Mutating a minibinder against a DUF3224 domain-containing protein

The target was a DUF3224 domain-containing protein from Glaciecola sp.

Target sequence: MNEFTITGWDESTHKEQDNIKLSHASVTQSYVGILEGAAEISYQMVYTDKTKASYIGTERFEGTIDGRVGSVMFVHRGTYANGKVTSNFEVVPDTGTGELKGILGKGKFASGESQSVSYTFDYDL

Starting binder sequence: DDDDDDDDDDDLIFMLINLIRRFPGDEDRQRYRELIARVVRLNRDGDLDDDIIEKLENLYYAYKFMGGMPPSVFIRLLEAIIR

Predicted complex (target, then binder):
């Protein structure tokens, strides 16, 4: 039930040398479940070949979390290898607004097979 | 398909063609076929510059390996790259 869909992906190579590629991806996505709303994400990605990457990112989510209205920032860390993405994200402290003020939390997601990706999110307010 | 400078472009085009099987709806498949025909023509005319090829390649790998991108979104984003 907790899922997101990617609604935008704009990735540019910043530098590529010796089979190592640094790229930046501007991503938008839409959430259903515990999170309901939309987000803008900025990833910095390091590829060691076309099938392996490590990345970090920042995300601004806007919508509701368990029905509480507001926005919040997440920081992401993840890897991609052998057709599999594994990501962790957590709330950046002091970035919750509105009814999300004071929120802390952590989540995870991994590769989806189709049009959406399942995620988990555990939080405290 | 046989030029040394064009080998990466041909590989990308073959990878894009192979994605047709991932589209569950006939409407998306038809739209995608038309879009691929445009990419093939642009490539033959020398109108796919390196920046466009790079963006197409990055989008392809994001779609194929990340999961979570609907076919209609992928088609729209691909279309925006090749305008």

Every structure and every effect on binding described here was predicted by computer, and none was measured.

The first round made K55->L and E57->L in the binder's third helix. K55 had formed a salt bridge with target D10 and a hydrogen bond with target S12, and E57 a salt bridge with target K50. The variant scored far below the starting design and could not be placed reliably on the target. Leucine can replace neither charge, which probably explains the loss, although the two mutations were not separated.

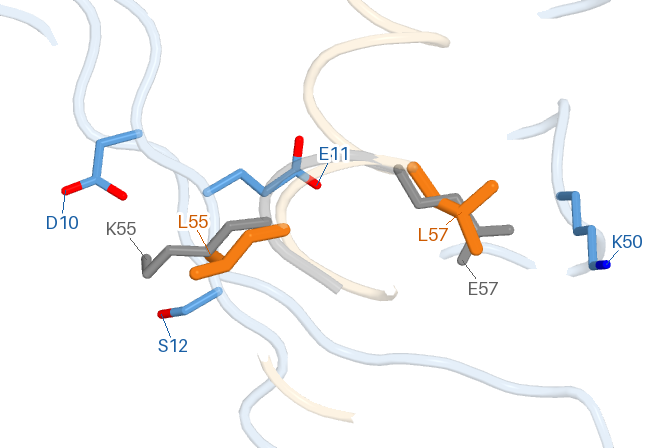
K55->L and E57->L near target D10, S12 and K50, with old side chains gray, new ones orange and target residues blue. These views use one predicted model apiece and draw its polar contacts as dashes; the text follows the consensus of the predictions, so the two can differ.

Round 2 tried F65->H in the same helix, where the phenylalanine rested against target Y80 and G83. The mutation was predicted to be neutral and was not kept. Histidine touched the same residues, suggesting that a smaller, more polar ring could serve here.

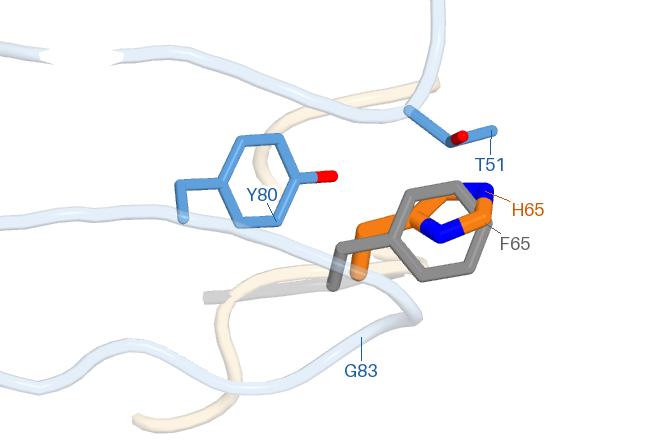
F65->H with target T51, Y80 and G83.

In round 3, E54->D shortened a third-helix glutamate that lay against target T13 and hydrogen-bonded to both its backbone and its side chain. This scored above the starting design and became the working design. Aspartate preserved the hydrogen bonds, and with fewer rotatable bonds it may have paid less to hold its carboxylate in place.

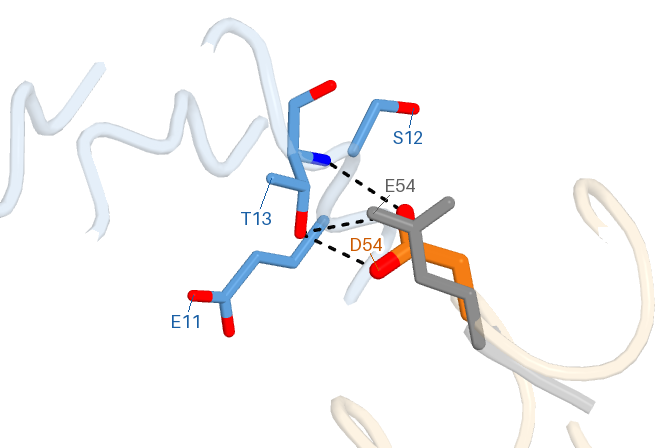
E54->D with target E11, S12 and T13.

Round 4 combined D54->A with N58->M, one helical turn along. D54 had held target T13, while N58 had packed on target E11 and hydrogen-bonded to its backbone and to target K21. The pair was predicted to be strongly deleterious. No dependable binding pose emerged, plausibly because neither new side chain could supply the polar groups that this part of the target strand had engaged.

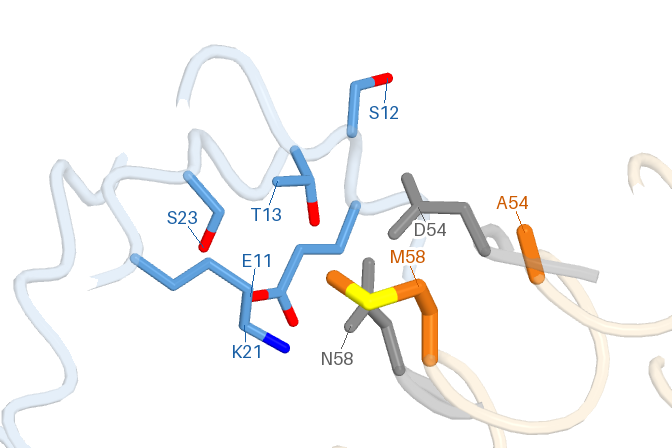
D54->A and N58->M with target E11, T13 and K21.

Round 5 introduced A62->Y and F65->V, at positions that touched target W9 and Y80 respectively. The result scored far below the working design. Y62 reached target I6, W9 and V27, and V65 still met Y80, but binder D54 lost its bond to the T13 backbone and binder M66 left W9. The bulky tyrosine may have displaced its neighbors, though the valine could also have contributed.

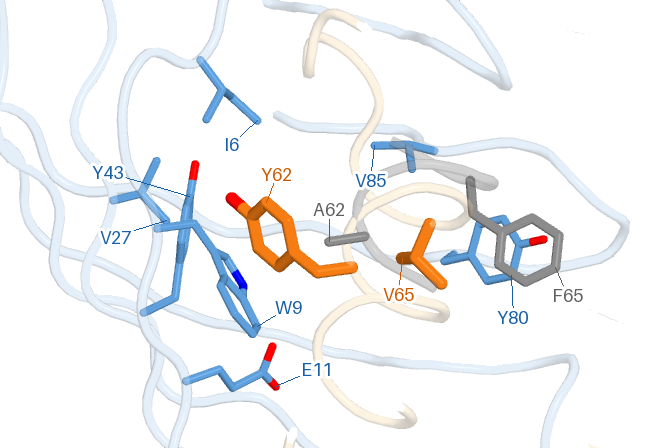
A62->Y and F65->V with target I6, W9, V27 and Y80.

Round 6 made D3->E in the first helix, where the aspartate had no lasting contact with the target. Predicted binding was essentially unchanged, and D3 stayed. The glutamate likewise found no partner, as expected of a conservative exchange away from the interface.

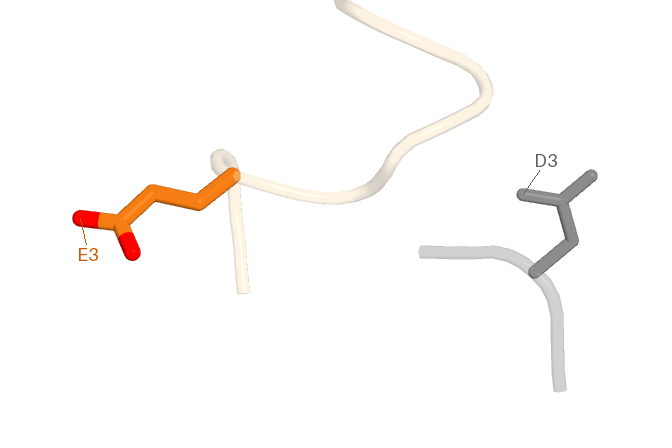
D3->E, with the old binder laid onto the new pose and no target residue near enough to draw.

Round 7 paired E57->Y with A62->R. Binder E57 only grazed target K50 in this design, and A62 sat against target W9. The variant fell far below the working design in the prediction and had no reliable pose. As in round 5, a large residue at position 62 accompanied the loss, which suggested little room beside W9, but neither round tested that position alone.

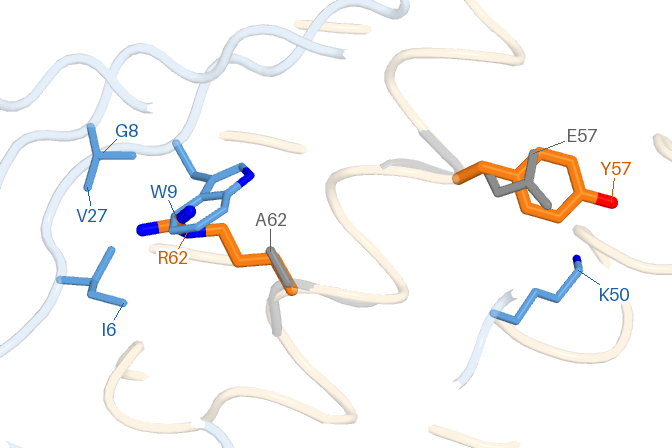
E57->Y and A62->R laid onto the earlier design's pose, with target W9, V27 and K50.

Round 8 moved to the binder's fourth helix with V73->A and L77->N. The valine had packed on target T7, and the leucine on target G8 and W9. Together the mutations were predicted to be beneficial, and both entered the working design. A73 still touched T7, while N77 lay on G8 and hydrogen-bonded to the backbone of T7 and W9. An amide can both donate and accept hydrogen bonds, so it probably suited this exposed strand backbone, though the alanine's share was unknown.

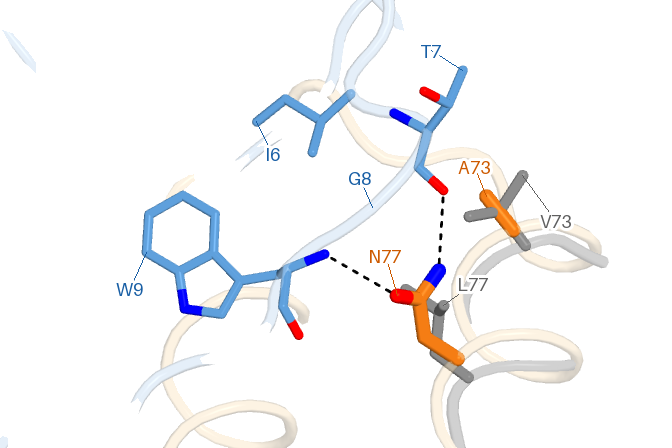
V73->A and L77->N with target T7, G8 and W9.

Round 9 made F23->I in a loop, Y60->A in the third helix and I81->K in the fourth. None of the old residues had steadily touched the target. The combination scored above the working design, and all three were carried forward. I23 and A60 stayed clear of the target, whereas K81 packed on target D10, formed a salt bridge with it and hydrogen-bonded to the W9 backbone. Elsewhere, binder M69 gained contact with W9, and binder E57 and Y61 let go of target K50. The lysine was the likeliest source of the gain, but it was not isolated.

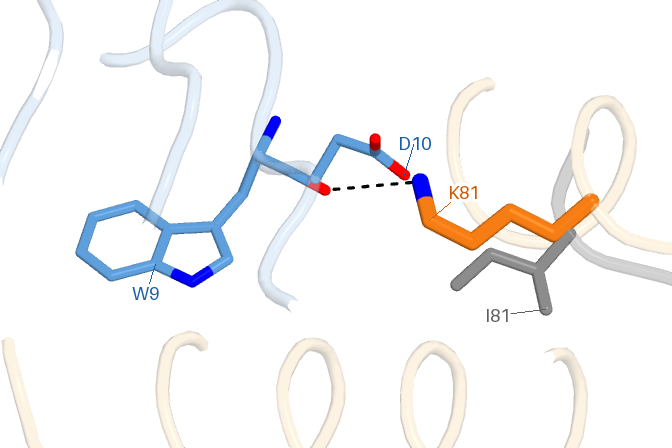
I81->K with target W9 and D10.

Round 10 tested K55->Y, replacing a lysine that lay along target D10 and paired with its charge. This was predicted to be severely deleterious, leaving no trustworthy pose. Together with the leucine of round 1, it suggested that position 55 needed a positive charge even with binder K81 also serving D10.

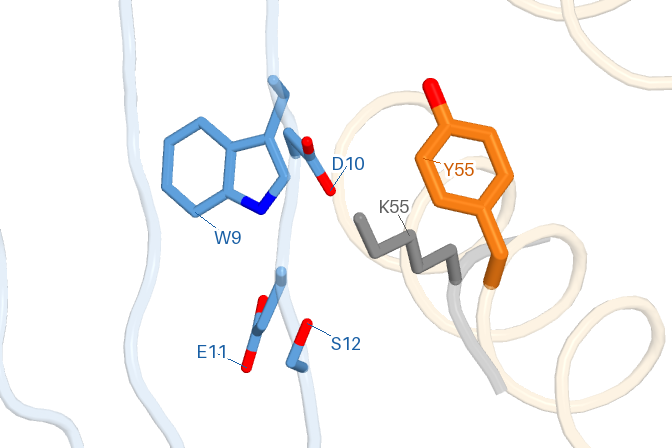
K55->Y with target W9, D10, E11 and S12.

In round 11, N77->Q lengthened the amide that rested on target G8 and bridged the backbone of T7 and W9. It scored below the working design. Glutamine kept the contacts with G8 and W9 but lost the bond to T7, so the extra methylene apparently put the amide out of register with the strand.

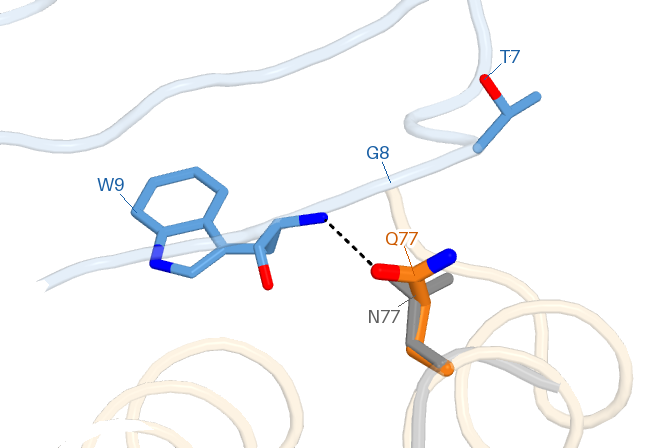
N77->Q with target T7, G8 and W9.

Round 12 restored two starting residues through D54->E and K81->I. D54 had been bonded to target T13, and K81 to target W9 and D10. The double reversion scored far below the working design. E54 retained the T13 contacts, while I81 made no steady contact at all. This supported a role for the lysine, although round 3 implied that the glutamate also bore part of the cost.

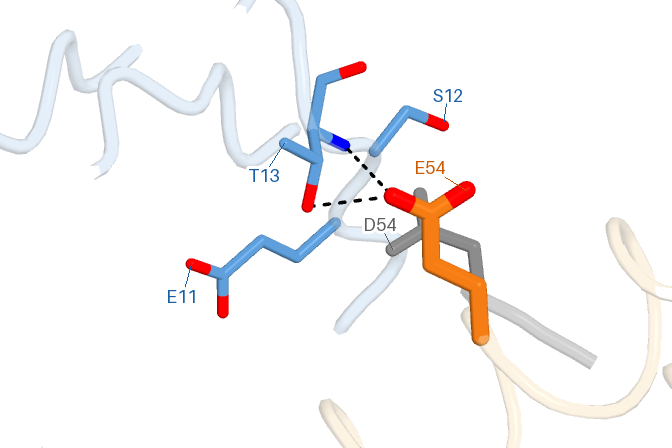
D54->E with target E11, S12 and T13.

Round 13 joined D9->Q, at a binder position away from the target, to F65->H, whose phenylalanine packed on target Y80. The variant scored about level with the working design and was set aside. Q9 touched nothing on the target, H65 added a hydrogen bond to Y80, and binder Y61 engaged target K50. These extra contacts brought no evident gain, perhaps because polar groups must shed water to make them.

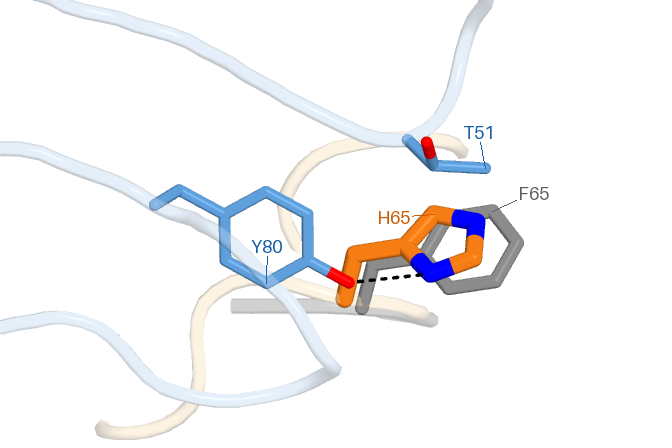
F65->H with target T51 and Y80.

Round 14 made K55->R, F65->H and P70->T, the last in the loop before the fourth helix. The old residues had contacted target D10, Y80 and T5 respectively. The set was predicted to be neutral and was not adopted. R55 maintained the salt bridge and H65 stayed on Y80, but T70 left T5 and only brushed target Q115. Binder A73 also lost T7, while binder Y61 gained contacts with K50 and Y80, so small gains and losses may have cancelled.

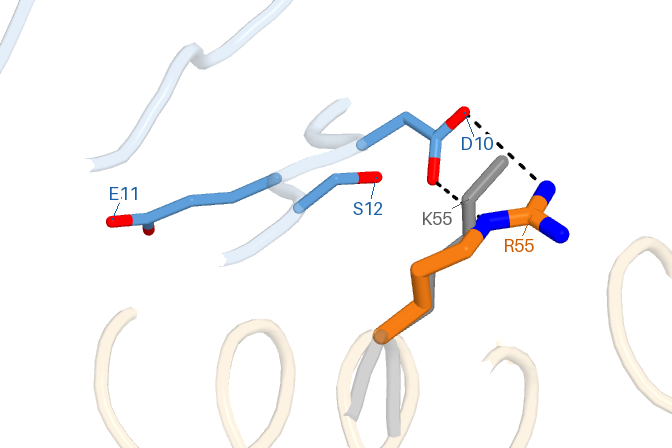
K55->R with target D10, E11 and S12.

Round 15 took K55->R alone, again altering a partner of target D10. Predicted binding hardly moved, and the lysine was retained. Arginine kept the salt bridge and leaned on target S12, indicating that the charge mattered more than which basic residue carried it.

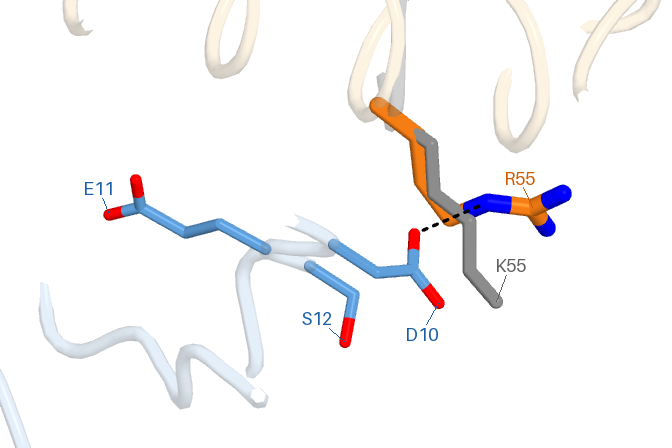
K55->R on its own, with target D10, E11 and S12.

Round 16 tried L59->I in the third helix, where the leucine made only marginal contact with target W9. The mutation was predicted to be deleterious. Isoleucine packed more closely on W9, but binder K81 lost its bond to the W9 backbone and its packing on D10. The branch near the isoleucine's backbone may have nudged the helices enough to trade away more useful contacts.

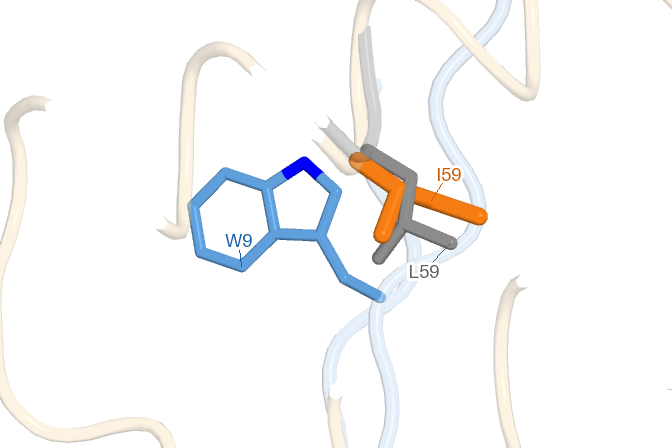
L59->I with target W9.

Round 17 combined D51->H, at a third-helix position with no regular target partner, with K55->R opposite target D10. The pair scored much the same as the working design, and neither was kept. H51 just reached target S12, and R55 paired with D10 while binder K81 lost its own salt bridge there. The arginine may have covered for the lysine.

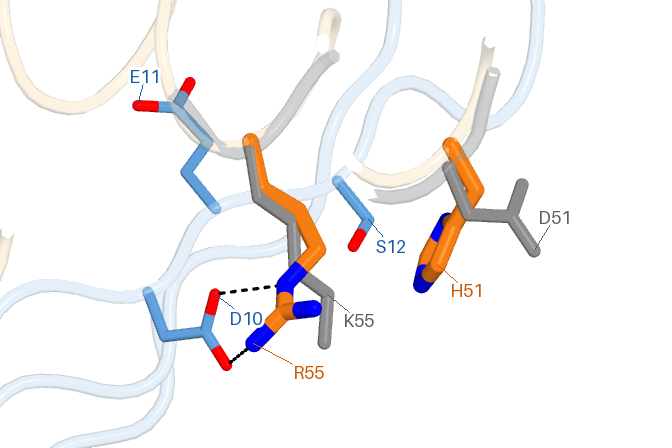
D51->H and K55->R with target D10, E11 and S12.

In round 18, N58->Q extended the asparagine that packed on target E11 and hydrogen-bonded to its backbone and to target K21. The variant scored far below the working design. Glutamine still lay on E11 but exchanged those hydrogen bonds for one to target T13. The site therefore seemed to need an amide at exactly the reach of asparagine, consistent with the loss seen with methionine in round 4.

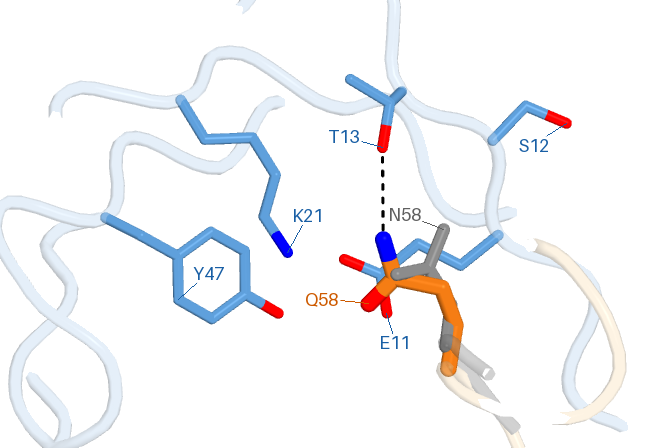
N58->Q with target E11, T13 and K21.

Round 19 made D51->H, K55->R and M66->I. D51 had been clear of the target and K55 paired with target D10, while the loop residue M66 had packed on target W9 and Y80 and bonded through its backbone to target S111. The predicted effect was neutral, so the working design stood. H51 and R55 behaved as in round 17, and I66 reproduced the methionine's contacts, suggesting that either hydrophobic side chain could fill this space.

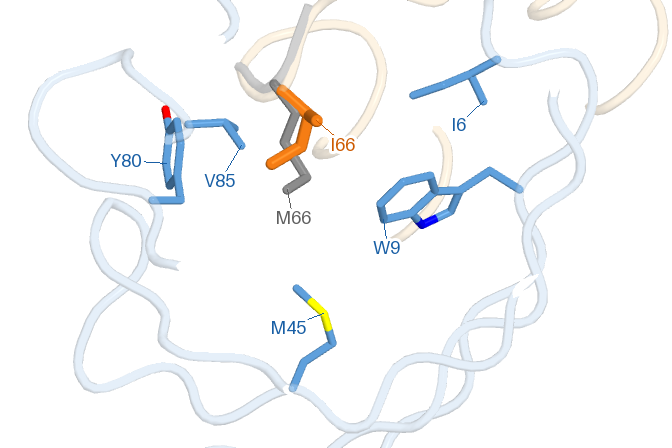
M66->I with target I6, W9, Y80 and V85.

The best design was the one reached in round 9, carrying F23->I, E54->D, Y60->A, V73->A, L77->N and I81->K. It scored far above the starting design, and its interface was predicted with confidence.

Final binder sequence: DDDDDDDDDDDLIFMLINLIRRIPGDEDRQRYRELIARVVRLNRDGDLDDDIIDKLENLAYAYKFMGGMPPSAFIRNLEAKIR

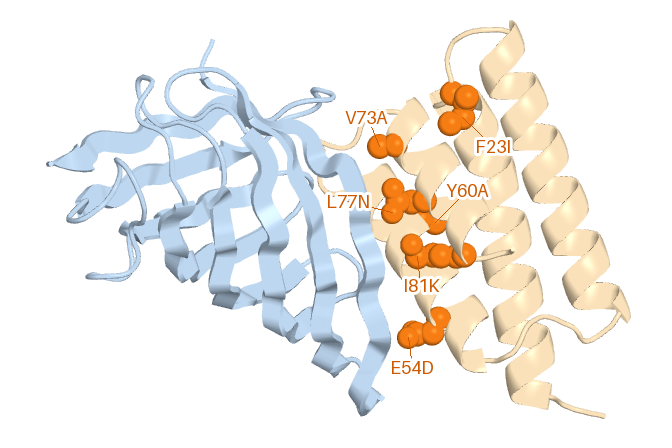
The final complex, with the target pale blue, the binder pale orange and side chains that differ from the start as orange spheres.

The predictions favored a binder that followed the target's strand from T5 to T13 with short polar side chains: aspartate at binder position 54 for T13, asparagine at 58 for the E11 backbone and K21, and asparagine at 77 for the backbone of T7 and W9. Target D10 was best served by positive charge, from lysine or arginine at 55 and probably lysine at 81. Around target I6, W9 and Y80, the favored designs had a small alanine at 62, phenylalanine or histidine at 65, methionine or isoleucine at 66 and methionine at 69, while binder G68 made backbone hydrogen bonds with I6 and S114.

The predictions disfavored lengthening the side chains at 54, 58 or 77, removing the charge at 55, placing isoleucine at 59 and, less certainly, adding bulk at 62. Against this target, precise reach to the strand backbone appeared to matter more than additional contact.